# Reading a helical binder interface, one substitution at a time

Target, an SRPBCC family protein from a Dehalococcoidia bacterium: MQAPQHLPPALTPSIRRISLGGDSHEKESPGVPLICKSIHISASPEDVFNYVTNSSTQPDWITFIREVEITSGDGKSEGTTDRCLFKLGPRAQTLDAVWTEYDPPRAFARKATSGLEMEGRMTFDLRDGQTHAEWTIEYEPPMGPLGALLDALFMNRVFQNEMEESLESLKAQLEG

Starting binder, a minibinder of 64 residues: MEELKEIIREAKEWMEWLRDEIKELANNPNPTPREKRRAREYIKIYEKASELVEELEELLEEAQ

Predicted complex (target, then binder):
Amino acid sequence: MQAPQHLPPALTPSIRRISLGGDSHEKESPGVPLICKSIHISASPEDVFNYVTNSSTQPDWITFIREVEITSGDGKSEGTTDRCLFKLGPRAQTLDAVWTEYDPPRAFARKATSGLEMEGRMTFDLRDGQTHAEWTIEYEPPMGPLGALLDALFMNRVFQNEMEESLESLKAQLEG
Amino acid sequence: MEELKEIIREAKEWMEWLRDEIKELANNPNPTPREKRRAREYIKIYEKASELVEELEELLEEAQ
Repeated sequence: MQAPQHLPPALTPSIRRISLGGDSHEKESPGVPLICKSIHISASPEDVFNYVTNSSTQPDWITFIREVEITSGDGKSEGTTDRCLFKLGPRAQTLDAVWTEYDPPRAFARKATSGLEMEGRMTFDLRDGQTHAEWTIEYEPPMGPLGALLDALFMNRVFQNEMEESLESLKAQLEG
Repeated sequence: MEELKEIIREAKEWMEWLRDEIKELANNPNPTPREKRRAREYIKIYEKASELVEELEELLEEAQ
């Protein structure tokens, strides 16, 4: 029972881990952690799509991506490959990825081909004059058998919060 | 037993990272509501992890 070192009191509501199946013992089909976050942005789906899929902007809004480089392809189609420096929590690693979906302005998806086993997809739908952007990331926790515990304690929860922060940054960049 | 030590070591690295993030957020004298929420979430993770690590350390001592 250590006192927090100069931190404000933490009287926040409990936040339940979503990727643990939400409803204990619920097993629908895939058993890997999946995170889904969304936000409404006052910009057209085309503007949001173009900003998101421009690899050079990704470090500006994605809190856990430091650098992105196109490694092959034109950066405008399925099959483009890129390399990024992924830093979530205390560790950083280089991820290579291939673009598995490029369907302007509706959807963009990438799958890691080295490093962490991960894939992400964003969709952009016009709703009530705004873009509803939905971001889904599916991943396998690293570190073999130890990974599930550390994921439950840290990685999944931090990832969820960092995705929310990234979406808020995306909104801010596009709105103003 | 080595697995328990590794879990504790990794958890402490995460806790140090969380503490650094919380401090960085707290350094803003005029935090936005969003910054306050993020700090509160990370404090909550840190506190739960601290309780678990203490329990794991007790188990490690009893097993040795």

The site on the target was mostly one helix. L146, L150, L153, F154 and V158 gave it a greasy strip, while N161, E162, E164, E165 and E168 made its far end polar and largely acidic. Beside the strip lay a short stretch with G89, P90 and R91.

Two binder helices covered this surface. On helix 1, I7, A11, W14 and L18 met the greasy strip, W14 and W17 also covered G89 and P90, and E10 and E13 paired with R91. On helix 2, I45, A49 and L52 added greasy contacts, Y42 reached V158, N161 and E162, and R34 and R38 faced the target's acids.

Structures and outcomes alike were computed, not measured: each change in binding reflects how a structure prediction model rated that variant's interface. "The reference" means the best design so far, and each mutant was built from it and compared with it.

## 1. W14L, R19Q and K23H

After these three substitutions on helix 1, the predicted affinity for the target was lower, and the reference stayed as it was. W14 had spanned G89, P90, F154, M155 and V158 on the target. L14 kept only P90, F154 and M155. R19 and K23 had no steady contact before or after. The likely reason is size: leucine is smaller than tryptophan and covered less of the surface.

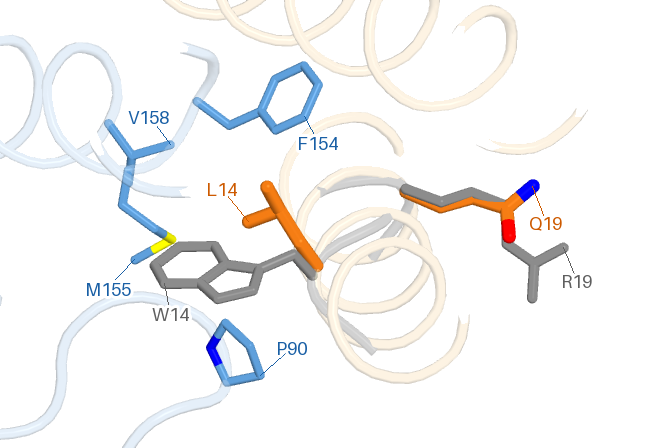
Close-up of W14L and R19Q, with the old side chains in gray, the new ones in orange, and target residues P90, F154, M155 and V158 in blue. Throughout, dashed lines are the polar contacts of just the one model drawn; the text counts only contacts that most of the models share.

## 2. W17M, I43M and I45T

Binding of the binder after W17M, I43M and I45T was predicted to be far worse than that of the reference, which was kept. W17 had hydrogen-bonded to the backbone of G89 and packed against G89, P90 and V158; M17 touched only P90 and R91. On helix 2, T45 gained a hydrogen bond to R157 but still met F154. Position 43 faced no target residue. Methionine cannot form the hydrogen bond that W17 made, which may have contributed, though I45T was not tested apart.

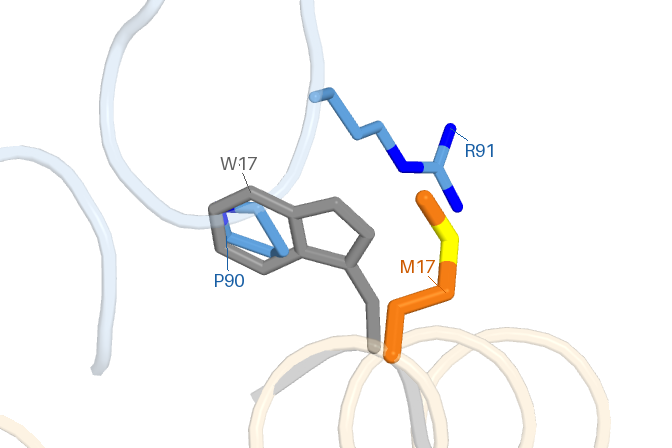
Close-up of W17M with target residues P90 and R91.

## 3. E6D, E10K and R40P

With E6D, E10K and R40P, the binder was expected to bind far less tightly, so the reference carried on. On helix 1, E10 had formed a salt bridge with the target's R91 and packed against L150. K10 kept L150 but lost the salt bridge, and D6 no longer reached L146. R40, on helix 2, had no steady contact to lose. A positive charge at position 10 is a poor partner for R91, and proline tends to disrupt a helix; either could have mattered.

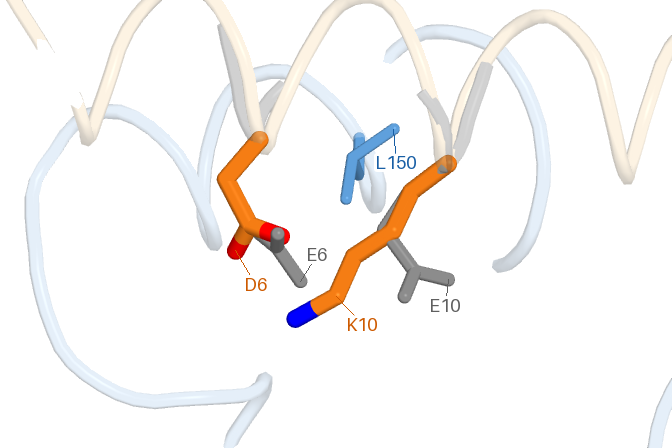
Close-up of E10K and E6D with target residue L150.

## 4. I43F and E47P

Should the binder carry I43F and E47P, both on helix 2, its affinity was predicted to fall, and the reference did not change. Neither position had a steady target contact, before or after. Elsewhere, E6 let go of L146, while R38 exchanged a salt bridge with E162 for one with E165. These contacts do not explain the loss. Strain from a proline within the helix is a reasonable suspicion, no more.

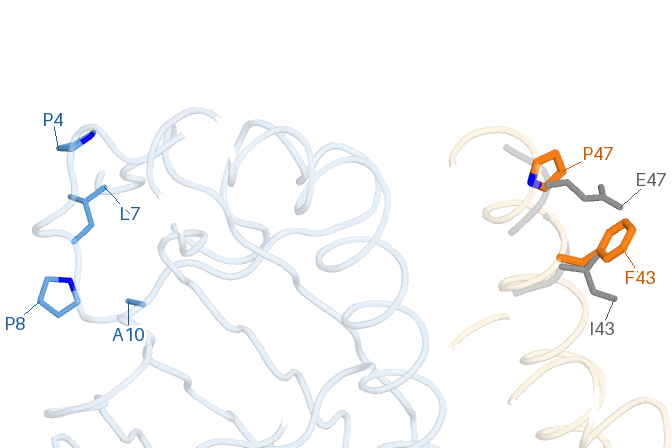
Close-up of I43F and E47P with target residues P4, L7, P8 and A10.

## 5. I7A and E10F

Predicted binding strength for the I7A and E10F mutant, changed twice on helix 1, seemed lower than for the reference, which was retained. I7 had packed against L146 and L149; A7 kept only L146. F10 still lay against R91 and L150, but the salt bridge with R91 was gone. Phenylalanine has no charge to offer an arginine, which probably hurt, although the smaller A7 may have shared the blame.

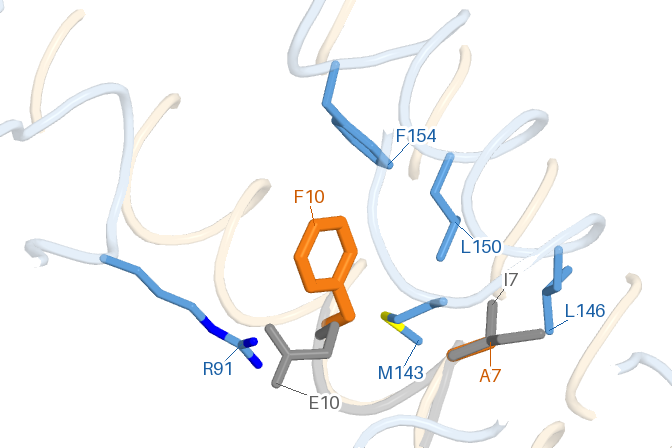
Close-up of E10F and I7A with target residues R91, M143, L146, L150 and F154.

## 6. E3D, E6L and Y42L

Binding to the target was what was examined for the E3D, E6L and Y42L mutant, and the predicted result was a loss relative to the reference, which stayed in place. On helix 1, L6 packed against M143 as well as L146, and position 3 stayed at the edge of L146. On helix 2, Y42 had packed against V158 and N161 and hydrogen-bonded to E162; L42 only grazed N161. Leucine lacks tyrosine's hydroxyl and ring, so the loss at position 42 may have outweighed the gain at position 6.

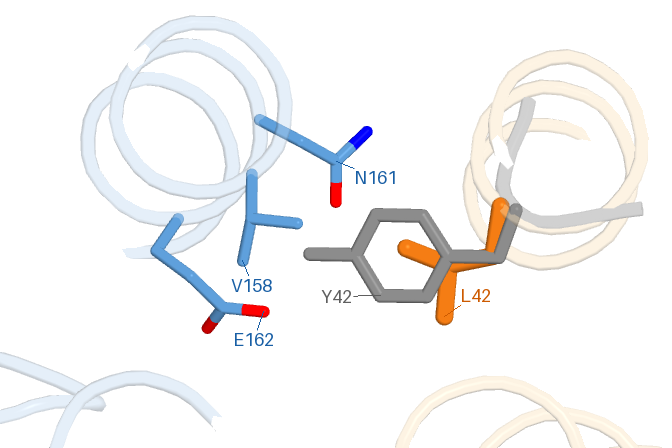
Close-up of Y42L with target residues V158, N161 and E162.

## 7. A11I and K48R

After A11I on helix 1 and K48R on helix 2, the predicted affinity for the target was higher, and this mutant became the new reference. A11 had touched only F154, whereas I11 packed against L153 and F154. K48 had sat against R157, a residue of like charge; R48 made no steady contact. The larger greasy side chain at 11 suits the strip, and leaving R157 may have eased some repulsion, but the two effects were not separated.

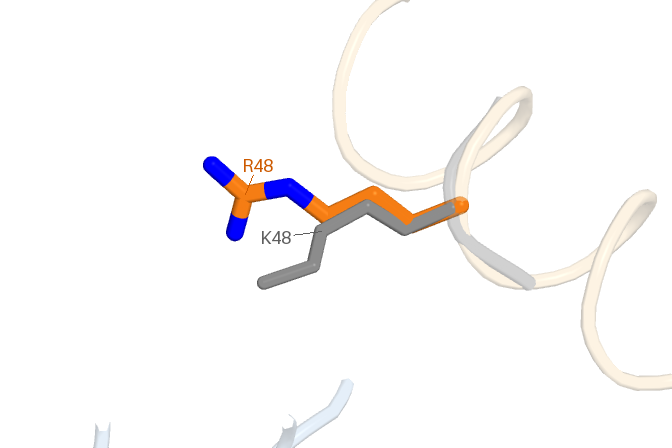
Close-up of K48R, with no target residue close enough to be drawn.

## 8. W14M and R38N

Binding of the binder after W14M and R38N was predicted to be far worse than that of the reference, so neither substitution was kept. M14, on helix 1, held P90, F154 and M155 but lost G89 and V158. On helix 2, R38 had packed against N161 and E165 and formed a salt bridge with E165; N38 was left with N161 alone, through packing and a hydrogen bond. The mutant thus gave up both aromatic coverage and a charge pair, and the test cannot rank the two.

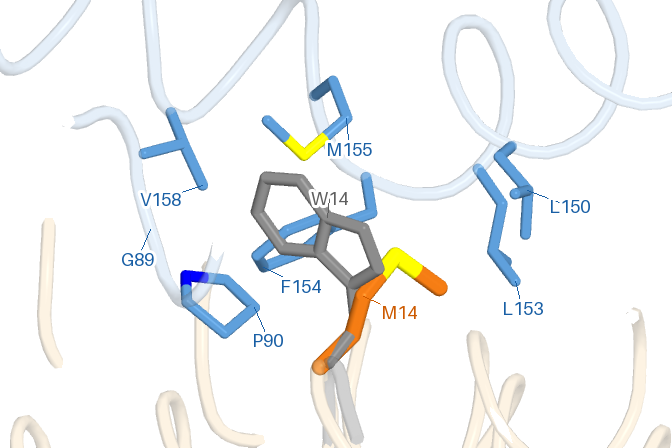
Close-up of W14M with target residues G89, P90, L150, L153, F154, M155 and V158.

## 9. W14M and R34T

With W14M and R34T, the binder was expected to bind far less tightly, and the reference was unchanged. This time M14 kept only F154 and M155. On helix 2, R34 had formed salt bridges with E165 and E168; T34 still packed against both but carried no charge. L18 also lost its contact with F154. The narrower methionine probably left greasy surface uncovered, though R34T was changed alongside it.

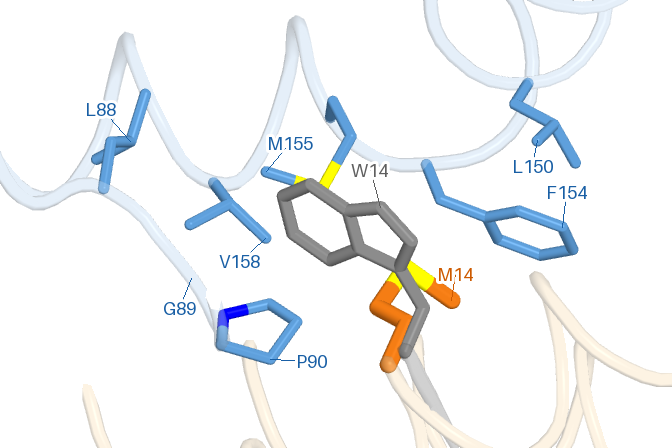
Close-up of W14M with target residues L88, G89, P90, L150, F154, M155 and V158.

## 10. E10L, R34T and R38F

Should the binder carry E10L, R34T and R38F, its affinity was predicted to fall far below that of the reference, which remained. In the reference, E10 paired with R91, R34 with E165 and E168, and R38 with E165. The model did not settle on a trustworthy placement for this mutant, so its new contacts cannot be read. All three substitutions removed a charge that had an opposite partner on the target, a plausible reason for the failure.

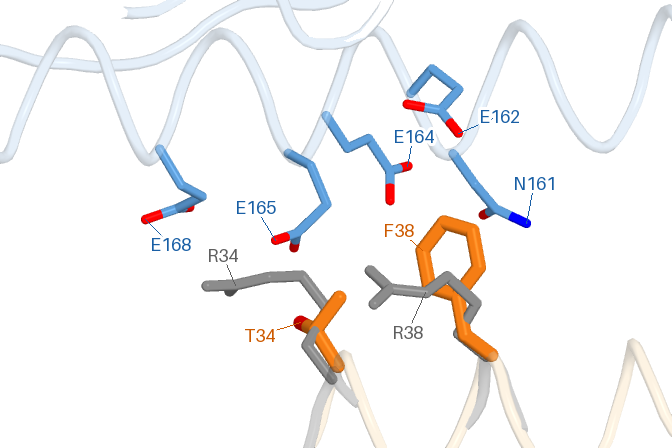
Close-up of R38F and R34T with target residues N161, E162, E164, E165 and E168.

## 11. R34T and R38F

Predicted binding strength for the R34T and R38F mutant, both on helix 2, seemed higher than for the reference, and the pair was carried forward. T34 packed against E168 and hydrogen-bonded to it. F38 packed against N161 and E164. The salt bridges of both arginines were gone, so those were evidently not essential here. The previous mutant differed only by E10L, which points to that substitution as the harmful one and to the value of a negative charge facing R91.

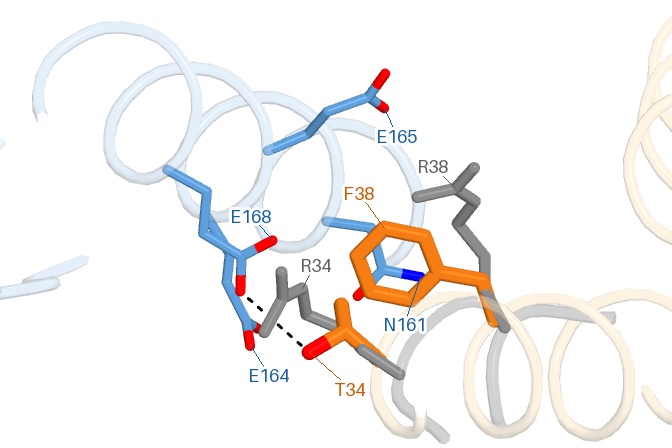
Close-up of R38F and R34T with target residues N161, E164, E165 and E168.

## 12. I7D and A49L

Binding to the target was what was examined for the I7D and A49L mutant, and the predicted result was a large loss relative to the reference, which was kept. I7 had packed against L146 and A49, on helix 2, against F154. In the mutant the binder sat differently on the target, and neither new side chain made a steady contact. A charged aspartate suits a greasy patch poorly, and leucine may have been too bulky where alanine had fitted.

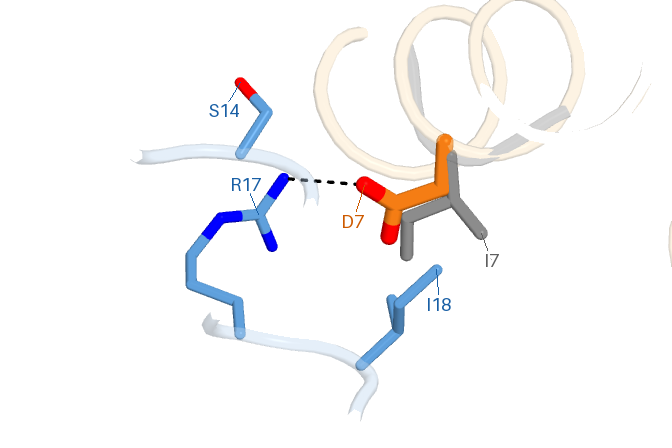
Close-up of I7D with target residues S14, R17 and I18.

## 13. E3M, W14P and A49G

After E3M, W14P and A49G, the predicted affinity for the target was far lower, and the reference stood. W14 had covered G89, P90, F154, M155 and V158, and A49 had touched F154; E3 had no steady contact. No dependable placement emerged for the mutant. Proline removes the tryptophan ring and tends to break a helix, so W14P is a natural suspect, though not an isolated one.

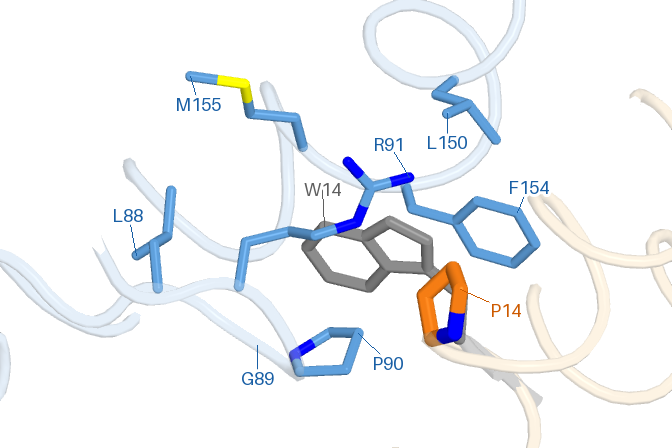
Close-up of W14P with target residues L88, G89, P90, R91, L150, F154 and M155.

## 14. W14I and I45L

Binding of the binder after W14I and I45L was predicted to be far worse than that of the reference, which was retained. The two positions had shared F154, with W14 reaching on to the loop and V158, and I45 to R157. The mutant's pose was too uncertain to compare contacts. Both new residues are greasy, so greasiness alone was apparently not enough; isoleucine is much smaller than tryptophan.

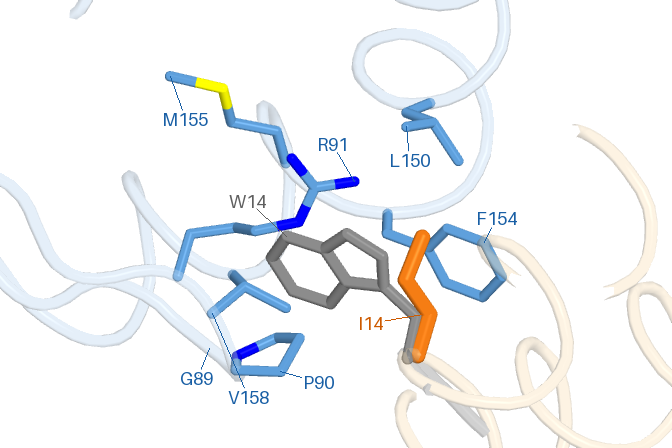
Close-up of W14I with target residues G89, P90, R91, L150, F154, M155 and V158.

## 15. L18W, R37N and F38Y

With L18W, R37N and F38Y, the binder was expected to bind far less tightly, and the reference did not move. On helix 1, W18 kept F154 and added V158. On helix 2, N37 lost the salt bridge that R37 had made with E164, and Y38 kept N161 but not E164. Contacts by E10, I11 and E13 also thinned. The bulk of W18 may have pushed helix 1 out of place, but the lost charge pair is an equally fair explanation.

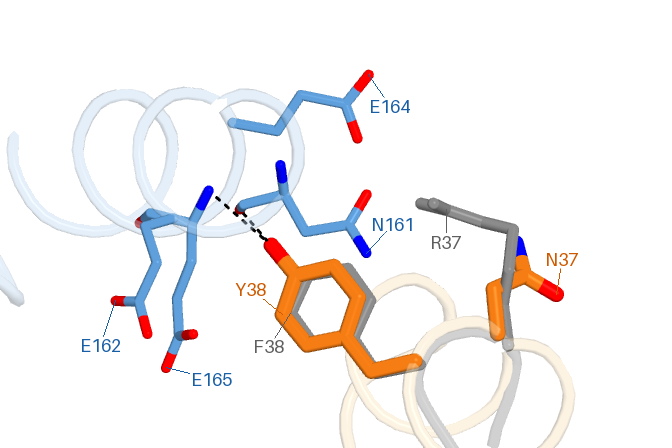
Close-up of F38Y and R37N with target residues N161, E162, E164 and E165.

## 16. I11L and Y42F

Should the binder carry I11L and Y42F, its affinity was predicted to fall steeply, so the reference was left alone. I11 had packed against L153 and F154; L11 kept only F154. Y42 had packed against V158 and N161 and hydrogen-bonded to N161; F42 kept only the packing on N161. Phenylalanine is tyrosine without the hydroxyl, so the missing hydrogen bond probably counted, along with the poorer fit at 11.

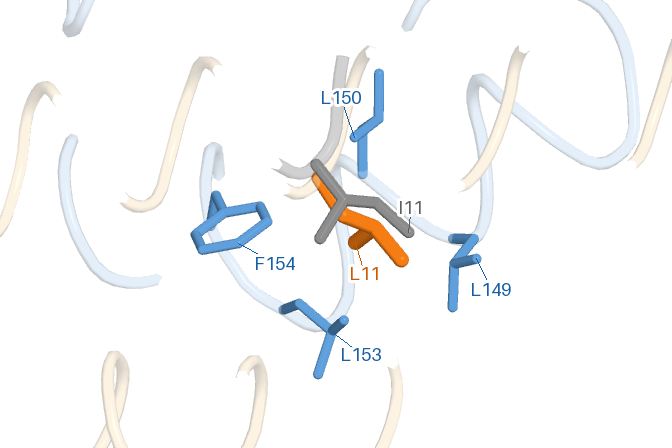
Close-up of I11L with target residues L149, L150, L153 and F154.

## 17. W14Y, R37Y and F38M

Predicted binding strength for the W14Y, R37Y and F38M mutant seemed far lower than for the reference, which was kept. W14 had its broad contact with the loop and strip, R37 its salt bridge with E164, and F38 its packing on N161 and E164. The model gave no reliable pose to set against these. Tyrosine is aromatic but smaller than tryptophan, and R37Y removed a charge, so the cause stays open.

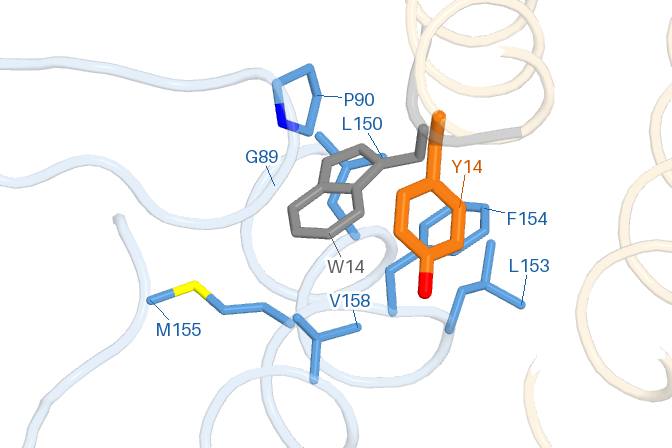
Close-up of W14Y with target residues G89, P90, L150, L153, F154, M155 and V158.

## 18. W14V and I45W

Binding to the target was what was examined for the W14V and I45W mutant, and the predicted result was a large loss relative to the reference, which held. In effect, a tryptophan was taken from helix 1 and another placed on helix 2, where I45 had met F154 and R157. The resulting placement could not be trusted. Valine is far too small to cover what W14 covered, and W45 evidently did not make up for it.

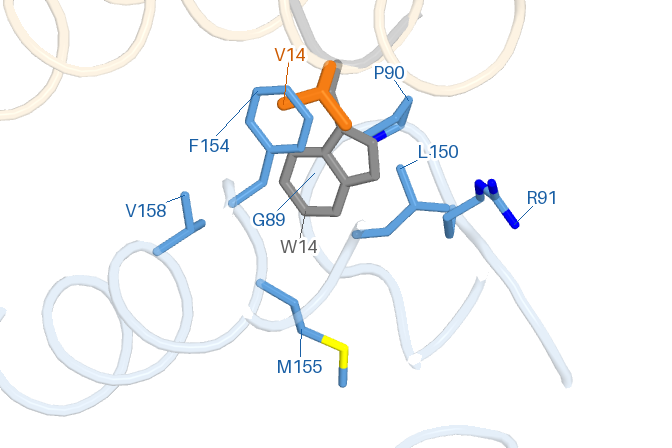
Close-up of W14V with target residues G89, P90, R91, L150, F154, M155 and V158.

## 19. E6L, I7A and F38H

After E6L, I7A and F38H, the predicted affinity for the target was higher, and this mutant replaced the reference. On helix 1, E6 had only grazed L146 while I7 packed against it; L6 now did the packing and A7 the grazing. On helix 2, F38 had packed against N161 and E164. H38 packed against N161 and E165 and hydrogen-bonded to N161, E164 and E165. A polar ring suits this polar, acidic end, but the share of each substitution is unknown.

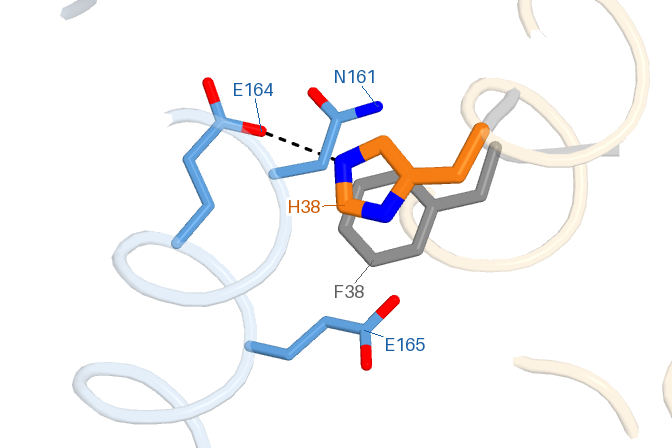
Close-up of F38H with target residues N161, E164 and E165.

## What this target wants from a binder

The last mutant was the best design overall, predicted to bind far better than the start: MEELKLAIREIKEWMEWLRDEIKELANNPNPTPTEKRHAREYIKIYERASELVEELEELLEEAQ

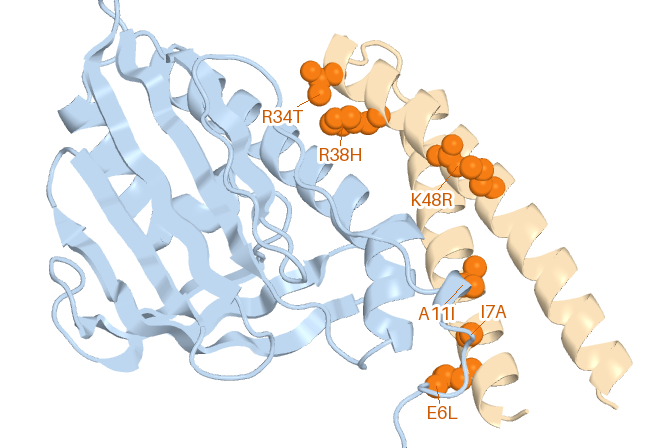
The whole final complex, with the target in pale blue, the binder in pale orange, and the side chains that differ from the start as orange spheres.

The predictions favor a large aromatic at position 14. Leucine, methionine, proline, isoleucine, tyrosine and valine all fared worse than W14, though always with other substitutions alongside. W17, with its hydrogen bond to G89, also looks worth keeping, on the evidence of one mixed test.

Position 10 wants a negative charge facing the target's R91. Lysine, phenylalanine and leucine all lost, and the leucine case was the closest to a clean test.

Along the greasy strip, the predictions favor fitted aliphatic side chains: I11 against L153 and F154, and a leucine at 6 against L146. With L6 in place, a small alanine at 7 was tolerated; aspartate there came with a large loss. L18, I45 and A49 are best left alone, since every mutant that changed them did worse, but none was changed by itself.

At the polar end, Y42 appears to need both its ring and its hydroxyl, and R37 a charge to meet E164; both lessons come from mixed mutants. Positions 34 and 38 do not need arginine. Threonine served at 34, and at 38 phenylalanine and then histidine were accepted.

Finally, avoid proline within the helices, even at positions that touch nothing: all three mutants carrying one were predicted to bind worse.